# Reading a nanobody interface on a GCN5 family acetyltransferase

Target, a GCN5 family acetyltransferase from Pseudomonadota: MPKIIELSTERLRLRQWRASDTEAFALMSSDPRVMEYLLGPMDAVASFAMQERLTQLISDRGWGFWAMELKETQQFIGFTGLHTPIPELPFSPCIEIGWRLAFDHWGKGYASEAAKAALDFGFNTLQLNEIVSFTALPNLRSQAVMQKLGMQRDAQTFMHPKVAEGHLLQEHCLYRLSKPLNAK

Starting nanobody, numbered sequentially along the chain: QVQLAESGGGLVQAGGSLRLSCAASGRTSEVDVRGWFRQAPGKERDFVAGINTSSGRQYYADSVKGRFTITRDNYKNTLYLQMDSLKPEDTAVYYCKGIHNPDIDYYAQDVWGQGTLVTVSS

Computed backbone of the complex, before any changes:
């Protein structure tokens, strides 16, 4: 079994999921503000299943979409990390970076803080040459985080194969970040 | 394509019991049956019970804790709901829910059964 890797930032721990995260994650995932660009709120069963899957992926690989915990309060606030997305994406295979935060923790720089640690891990520990991120076109908040991380928007958009044809969220933008040149 | 079918509903007196089943057909390897919901007339569909397929961890709405038990036959990919100590408030159409193997992405595609009516008379 690979060693589970956890990351630390100034304010955050990126850690393996716990059973105690379940209520907060379900609440976050049912919030229409959080889920606005993710095809709407998740019901309880969907959130339980997603947490189980995220937990298992970290157990199997040592890394993944980690639970984000505030160091000061030990409160679960969302997740961030790296993932291998579905093979049907036109730019797969790749490694993506993603994040999702409970609404009460927006606007405090937590997503970019955690994502920077995940990028460093991906480039320096996993020795990745490129990390991508993608989101529905109207999701300007996530795009702002991608831009803050130094990611470059790809010239082409794509239609997400898991989103119904004609859905207003089907068209996605793609951002890319190459391994830094001075990362010797 | 996956189809889910609930069975076991019916009319029962308050204090009685029913056992619901949910069977999957079609491309069943792509879908895990995981939960029960119910919808009373004029109300939203509400969560009743869920079960995780790897851990076996069970979840219940507060209104049914101690009275209902969710189980799953992993070999048959069949979901059960044992409903004991039934109350008139439990009257609803009961739906089972399946999920495609959850992707990390935001589109865990839901699969719903057609529903089975449970009527609890006083």
């Amino acid at each position: 079994m690979p060693k589970i890797i956890e990351l630390s930032t100034e304010r955050l721990r990126l850690r393996q999921w716990r059973a105690s995260d379940t209520e907060a994650f379900a609440l976050m995932s049912s919030d229409p503000r959080v889920m606005e660009y993710l095809l709407g709120p998740m019901d309880a069963v969907a959130s339980f299943a997603m947490q189980e899957r995220l937990t298992q992926l970290i157990s199997d690989r040592g890394w993944g979409f980690w639970a984000m915990e505030l160091k000061e309060t030990q409160q679960f606030i969302g997740f961030t990390g790296l993932h291998t997305p579905i093979p049907e994406l036109p730019f797969s295979p790749c490694i993506e970076i993603g994040w999702r935060l409970a609404f009460d923790h927006w606007g405090k720089g937590y997503a970019s803080e955690a994502a920077k640690a995940a990028l460093d891990f991906g480039f320096n520990t996993l020795q990745l040459n490129e990390i991508v991120s993608f989101t529905a076109l109207p999701n300007l908040r996530s795009q702002a985080v991608m831009q803050k991380l130094g990611m470059q928007r790809d010239a082409q958009t794509f239609m997400h194969p898991k989103v119904a044809e004609g859905h207003l969220l089907q068209e996605h933008c793609l951002y890319r970040l190459s391994k830094p040149l001075n990362a010797k | 394509q996956v189809q889910l079918a609930e069975s076991g509903g019916g009319l029962v007196q308050a204090g009685g019991s029913l056992r619901l089943s949910c069977a999957a057909s079609g491309r069943t390897s792509e879908v895990d049956v995981r939960g029960w919901f119910r919808q009373a007339p004029g109300k939203e569909r509400d969560f009743v019970a869920g079960i995780n397929t790897s851990s076996g961890r069970q979840y219940y709405a507060d209104s049914v804790k101690g009275r209902f038990t969710i189980t799953r036959d992993n070999y048959k990919n069949t979901l059960y709901l044992q409903m004991d100590s039934l109350k008139p408030e439990d009257t609803a159409v009961y739906y089972c829910k399946g999920i495609h193997n959850p992707d990390i992405d935001y589109y865990a595609q839901d699969v719903w059964g057609q529903g089975t009516l449970v009527t609890v008379s006083s």

Everything said here about structure or binding was computed, and none of it has been measured at the bench.

## CDR3 along the target's loops and strands

Trial 1 made the mutation Y107S in the binder's CDR3. In the starting design, the first working design, Y107 lay against the target's L39, H160 and K162. The variant ranked lower, so the working design was kept. S107 held no lasting contact with the target, and the neighbouring Y106 picked up H160 without making up the difference. The likely reason is size: serine is too small to replace tyrosine's broad aromatic surface.

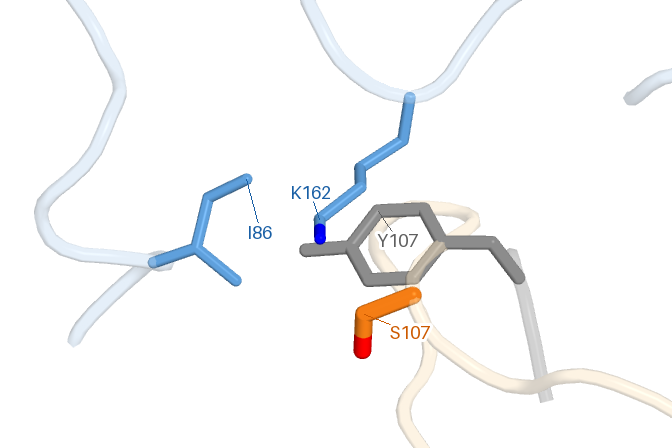
Close-up of Y107S, with the old side chain in gray, the new one in orange and target residues I86 and K162 in blue; the old binder is laid onto the new pose. Dashes in these pictures mark polar contacts in a single prediction; some don't hold up in repeat predictions, and the text doesn't count them.

Trial 2 tested A108E, next door in CDR3. A108 had no lasting contact with the target. The variant ranked level with the working design, which stayed in place. E108 found no steady partner either, which probably explains why adding a negative charge made so little difference.

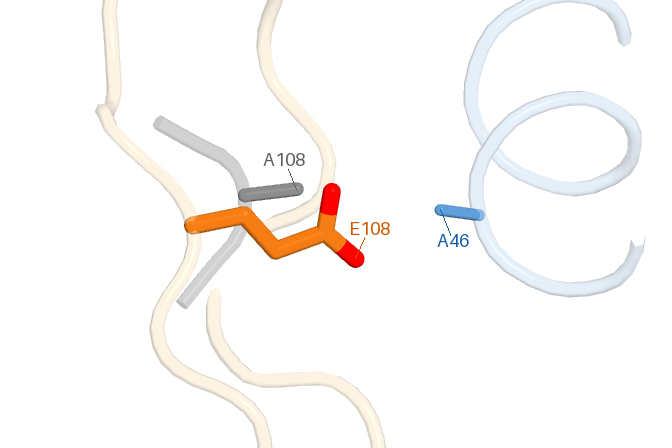
Close-up of A108E, with target residue A46.

Trial 3 paired K97G with I104L, both in CDR3. K97 touched the target's D43 and V45 and formed a salt bridge with D43, while I104 sat among R53, L54, F65 and H83. The pair ranked far lower and was dropped. The model gave no trustworthy placement for the variant, so its contacts cannot be read. Glycine cannot form the salt bridge to D43, which may have contributed, but the two mutations were not separated.

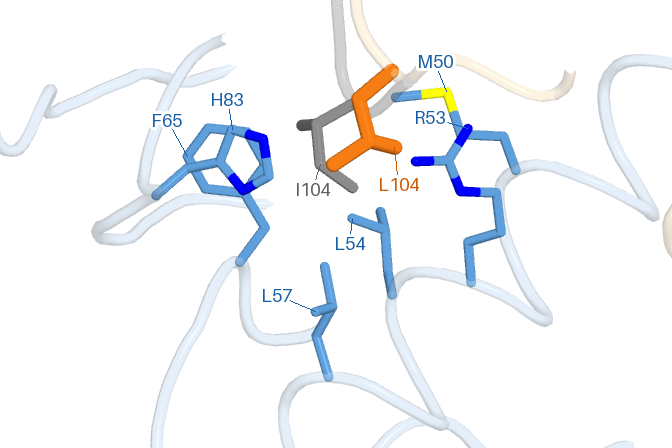
Close-up of I104L, with target residues M50, R53, L54, L57, F65 and H83.

Trial 4 combined I104T with Y106G. I104 was as just described; Y106 rested on the target's L38, L39 and V163 and hydrogen-bonded to H172. This variant ranked lower, leaving the working design unchanged. T104 still met R53, L54 and H83 and added a hydrogen bond to H83, but G106 only brushed L38. Glycine has no side chain to replace tyrosine's contacts, a plausible cost, though the pair cannot be split.

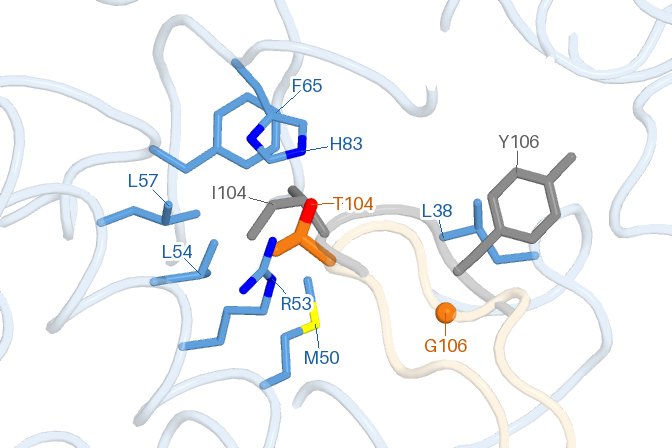
Close-up of I104T and Y106G, with target residues L38, M50, R53, L54, L57, F65 and H83.

## CDR1 and CDR2 near the helices, and CDR3 near D43 and E96

Trial 5 joined G35L in CDR1 with R57K in CDR2. G35 grazed the target's V45; R57 lay on A19 and hydrogen-bonded to T22. The result ranked far lower, and the working design stood. No reliable pose emerged, so the contacts offer no explanation. Lysine keeps arginine's positive charge, so the bulk added at position 35 is one suspect, but nothing here isolates it.

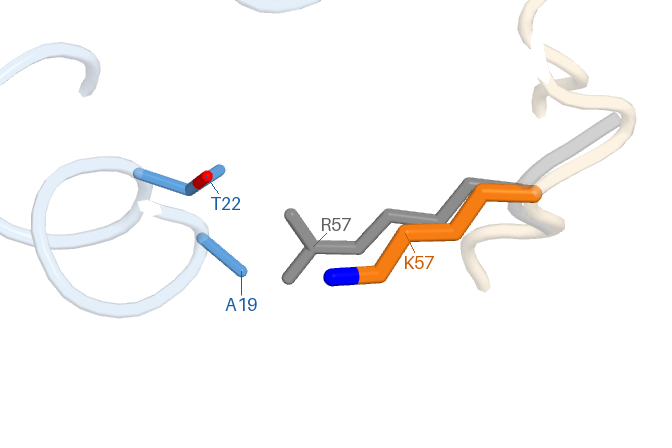
Close-up of R57K, with target residues A19 and T22; the variant is laid onto the earlier design's pose.

Trial 6 made D110L, late in CDR3. D110 sat close to the target's D43, two negative charges side by side. Removing one of them might look favorable, yet the variant ranked far lower and was not carried forward. L110 merely skimmed D43, and Y107 lost its contacts with H160 and K162, while S54 gained a hydrogen bond to E52. These changes do not account for so large a drop.

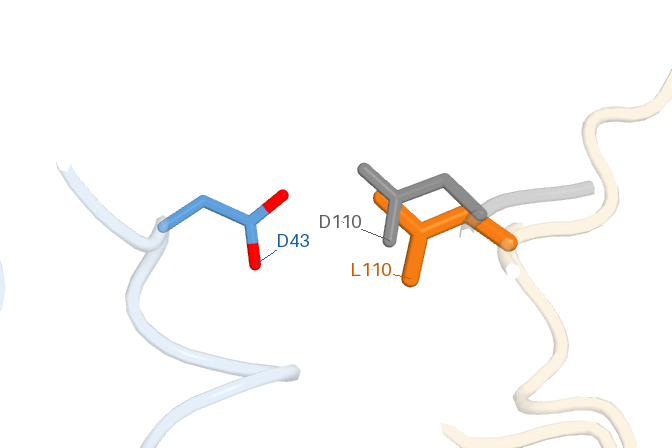
Close-up of D110L, with target residue D43.

Trial 7 put D105Y beside Y106F in CDR3. D105 lay near the target's E96, again like charge facing like, and Y106 had the contacts described in trial 4. The double mutant ranked far lower, so the working design held. Y105 reached F65 and E96, with a hydrogen bond to E96, and F106 kept L38, L39 and V163 while adding H160 and K162. Against that, the hydrogen bond to H172 was gone, as phenylalanine has no hydroxyl, and the backbones of T53 and S55 lost their hydrogen bonds to E52. Which mutation did the harm is unresolved.

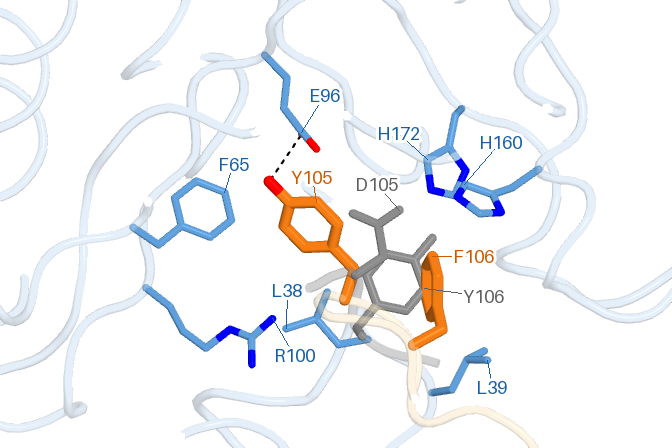
Close-up of Y106F and D105Y, with target residues L38, L39, F65, E96, R100, H160 and H172.

## Around E52, and across to H83

Trial 8 changed CDR1 with R34M. R34 touched the target's A49 and formed a salt bridge with E52. The variant ranked higher and became the working design. M34 itself kept no steady target contact. Instead, the neighbouring V33 settled on F48 and A49, and N52 hydrogen-bonded to E52, although the backbones of T53 and S54 gave up their hydrogen bonds to that residue. The benefit therefore seems indirect: with the charged side chain gone, nonpolar V33 could meet a nonpolar part of the target.

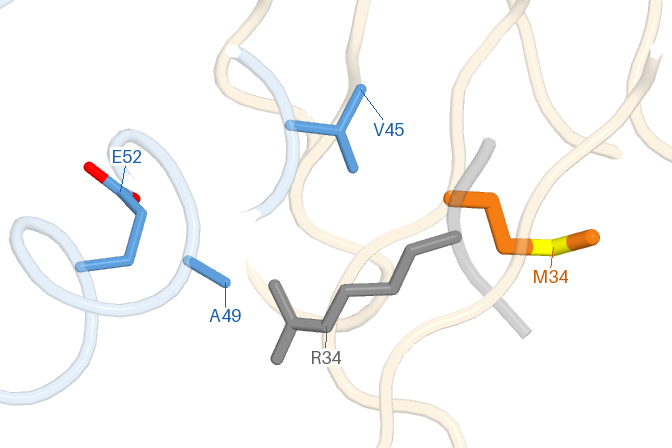
Close-up of R34M, with target residues V45, A49 and E52.

Trial 9 returned to CDR3 with I104V. In the new working design, I104 touched the target's R53, L54 and H83. The variant ranked about level, and the working design was retained. V104 met L54, F65 and H83. Valine is only slightly smaller than isoleucine and just as nonpolar, which probably explains the near tie.

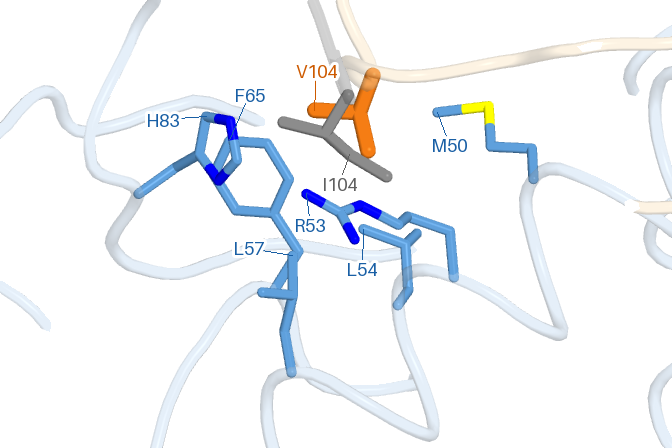
Close-up of I104V, with target residues M50, R53, L54, L57, F65 and H83.

Trial 10 coupled R57P in CDR2 with P102V in CDR3. R57 now lay on the target's A19, F48 and E52, with a hydrogen bond to T22 and a salt bridge to E52; P102 just brushed R53. The pair ranked far lower and was set aside. The model produced no dependable pose. Proline can offer neither the charge nor the hydrogen bond of arginine, a reasonable suspect, but the mutations came together.

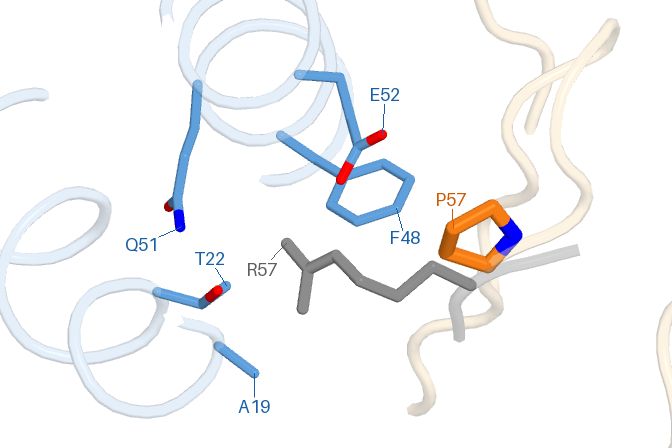
Close-up of R57P, with target residues A19, T22, F48, Q51 and E52.

## CDR3 positions 104 and 107

Trial 11 made Y107G. Since R34M, Y107 had done no more than graze the target's L38. This variant ranked about the same as the working design, which remained. G107 held no steady contact, while the backbone of I104 gained a hydrogen bond to R100. With so little contact left at position 107, there was probably little for the mutation to lose.

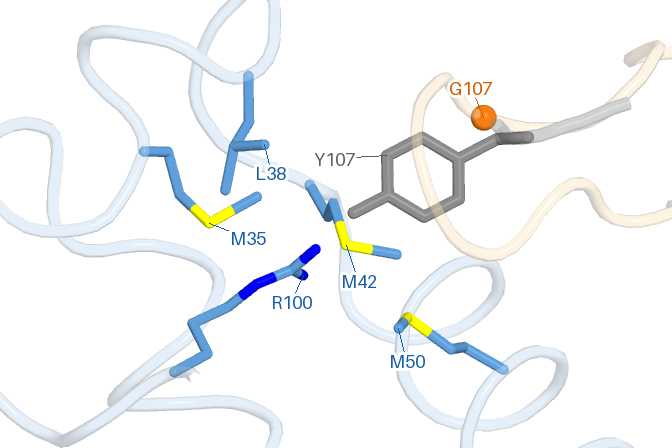
Close-up of Y107G, with target residues M35, L38, M42, M50 and R100.

Trial 12 brought together I104T and Y107S. I104 touched the target's R53, L54 and H83, and Y107 grazed L38. The pair ranked higher and became the working design. T104 now met M50, L54 and F65, and S107 lightly touched I86 and K162. Nearby, D103 formed a salt bridge with R53, and D105 came to rest on I86. The new pairing of opposite charges may have helped, but neither mutation can claim the gain alone.

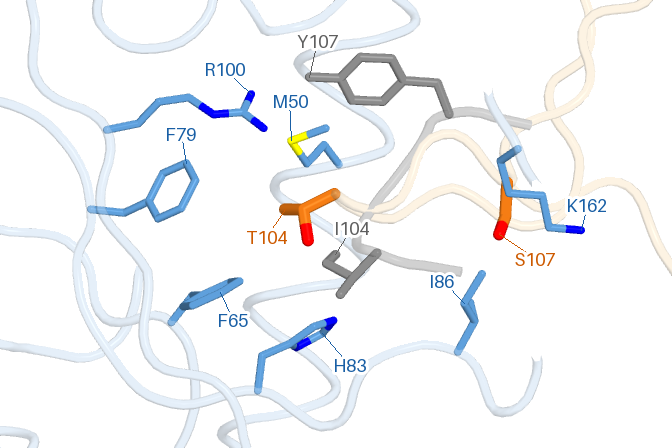
Close-up of I104T and Y107S, with target residues M50, F65, F79, H83, I86, R100 and K162.

## CDR2 and the Y106 contact

Trial 13 replaced a CDR2 tyrosine through Y59K. Y59 lay on the target's T22 and F48. The variant ranked lower, and the working design was kept. K59 touched the same two residues, so the contact list alone does not explain the loss. An aromatic ring probably suits F48 better than lysine's flexible, charged chain.

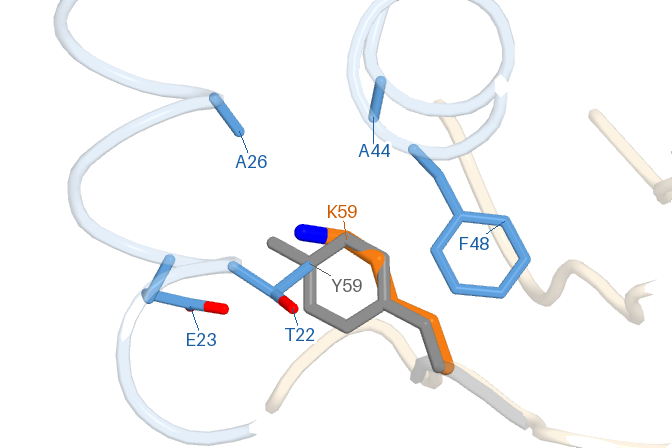
Close-up of Y59K, with target residues T22, E23, A26, A44 and F48.

Trial 14 paired S55Y in CDR2 with Y106A in CDR3. S55 lightly touched the target's E52, while Y106 now lay on L38, L39, H160 and V163. The combination ranked far lower and went no further. With no credible pose, its contacts cannot be compared. Alanine is too small to cover what tyrosine covered, but the bulk added at position 55 could also be to blame.

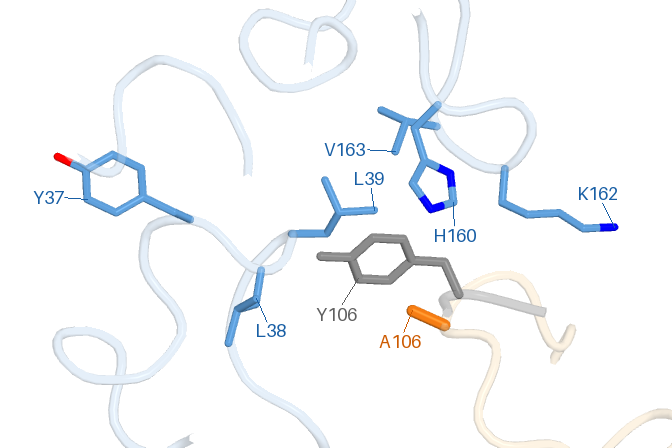
Close-up of Y106A, with target residues Y37, L38, L39, H160, K162 and V163; the variant is laid onto the earlier design's pose.

## CDR3 between its neighbours, and CDR2 beside it

Trial 15 joined T104W to Y106V. T104 touched the target's M50, L54 and F65, and Y106 was as in trial 14. The variant ranked lower, so the working design stayed. W104 reached M50, F65, F79, H83, E96, G98 and R100, with hydrogen bonds to E96 and, through its backbone, to R100. V106, however, touched only K162, and D103 lost its salt bridge with R53. The wider contact at 104 apparently did not repay these losses.

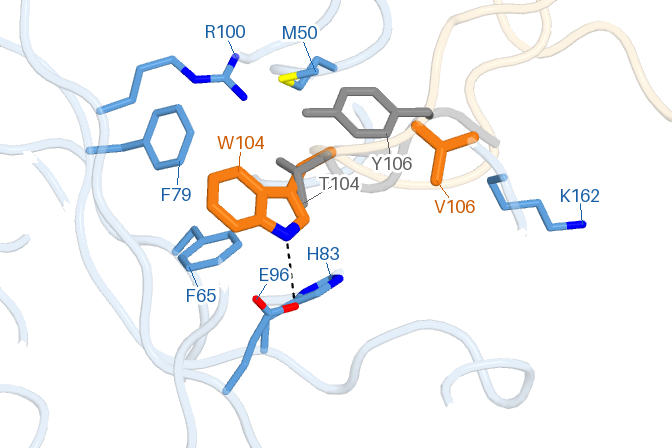
Close-up of T104W and Y106V, with target residues M50, F65, F79, H83, E96, R100 and K162.

Trial 16 combined P102V with Y106G. P102 rested on the target's A49, and Y106 was unchanged from the previous trial's starting point. The pair ranked lower and was not adopted. V102 kept A49 and added R53, but G106 only grazed M42 and M50. D103 traded its salt bridge with R53 for one with K162. As position 102 lost no contact, the missing tyrosine side chain is the likelier cost, though this is not proven.

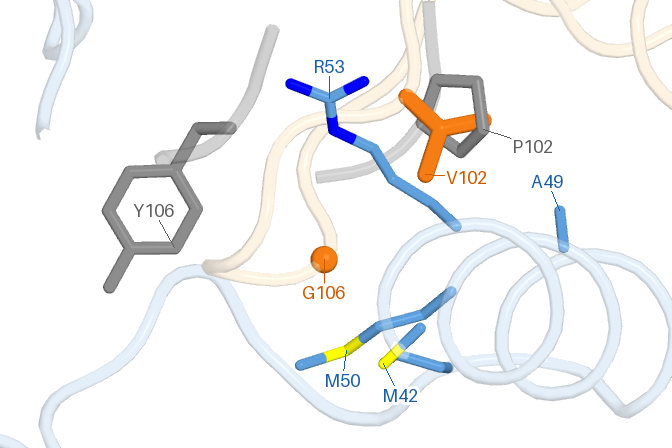
Close-up of Y106G and P102V, with target residues M42, A49, M50 and R53; the old binder is laid onto the new pose.

Trial 17 put Y59R together with D105S. Y59 lay on the target's T22 and F48, and D105 on I86. The double mutant ranked far lower, leaving the working design as it was. R59 kept both of its neighbours, while S105 only skimmed L38 and R100, and T104 lost M50. As with lysine, losing the aromatic ring at 59 may have hurt, but the change at 105 clouds the reading.

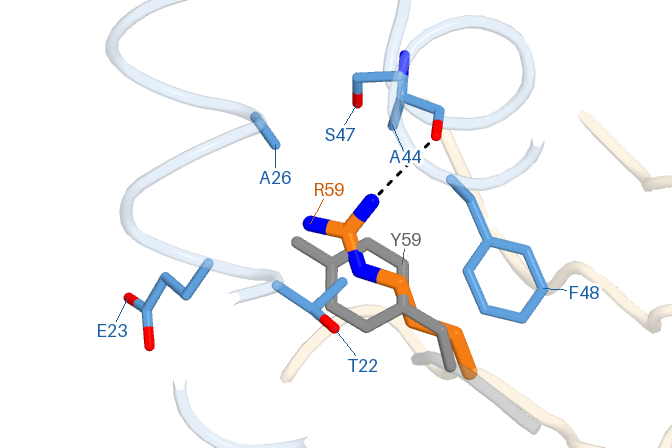
Close-up of Y59R, with target residues T22, E23, A26, A44, S47 and F48.

## The finished design

The best design was the one from trial 12, carrying R34M, I104T and Y107S. It ranked far higher than the starting nanobody, and its modelled interface was confident.

Final design: QVQLAESGGGLVQAGGSLRLSCAASGRTSEVDVMGWFRQAPGKERDFVAGINTSSGRQYYADSVKGRFTITRDNYKNTLYLQMDSLKPEDTAVYYCKGIHNPDTDYSAQDVWGQGTLVTVSS

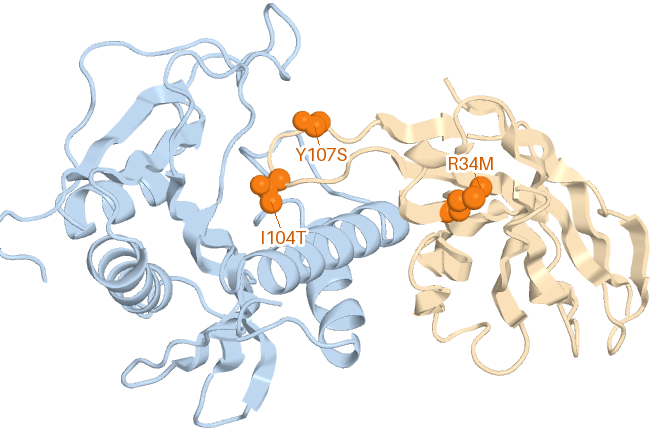
The whole final complex, with the target in pale blue, the binder in pale orange and the side chains that differ from the start as orange spheres.

## What this target wants from a binder

The predictions favor a binder that meets the target's F48 and A49 with nonpolar V33 and leaves position 34 uncharged, as the single mutation R34M showed. They favor an aromatic residue at 59: lysine there ranked lower by itself, and arginine did so in a pair.

At 106, a large aromatic side chain lying on L38, L39, H160 and V163 looks important. Every variant that changed Y106 ranked lower, but always alongside a second mutation, so this remains a strong suspicion. The same caution covers two positive side chains, R57 facing T22 and E52, and K97 facing D43. Both suit the target's charges, yet neither was tested alone.

Position 104 accepts a modest side chain: valine matched isoleucine, and threonine is in the best design. Tryptophan and leucine appeared only in pairs that ranked lower. Position 107 depends on its surroundings, since losing tyrosine cost something at first and little after R34M.

What to avoid, on these predictions, is leucine in place of D110, even though its charge seems poorly matched to D43. Contact lists are a guide, not a verdict: more contacts did not always mean a higher rank.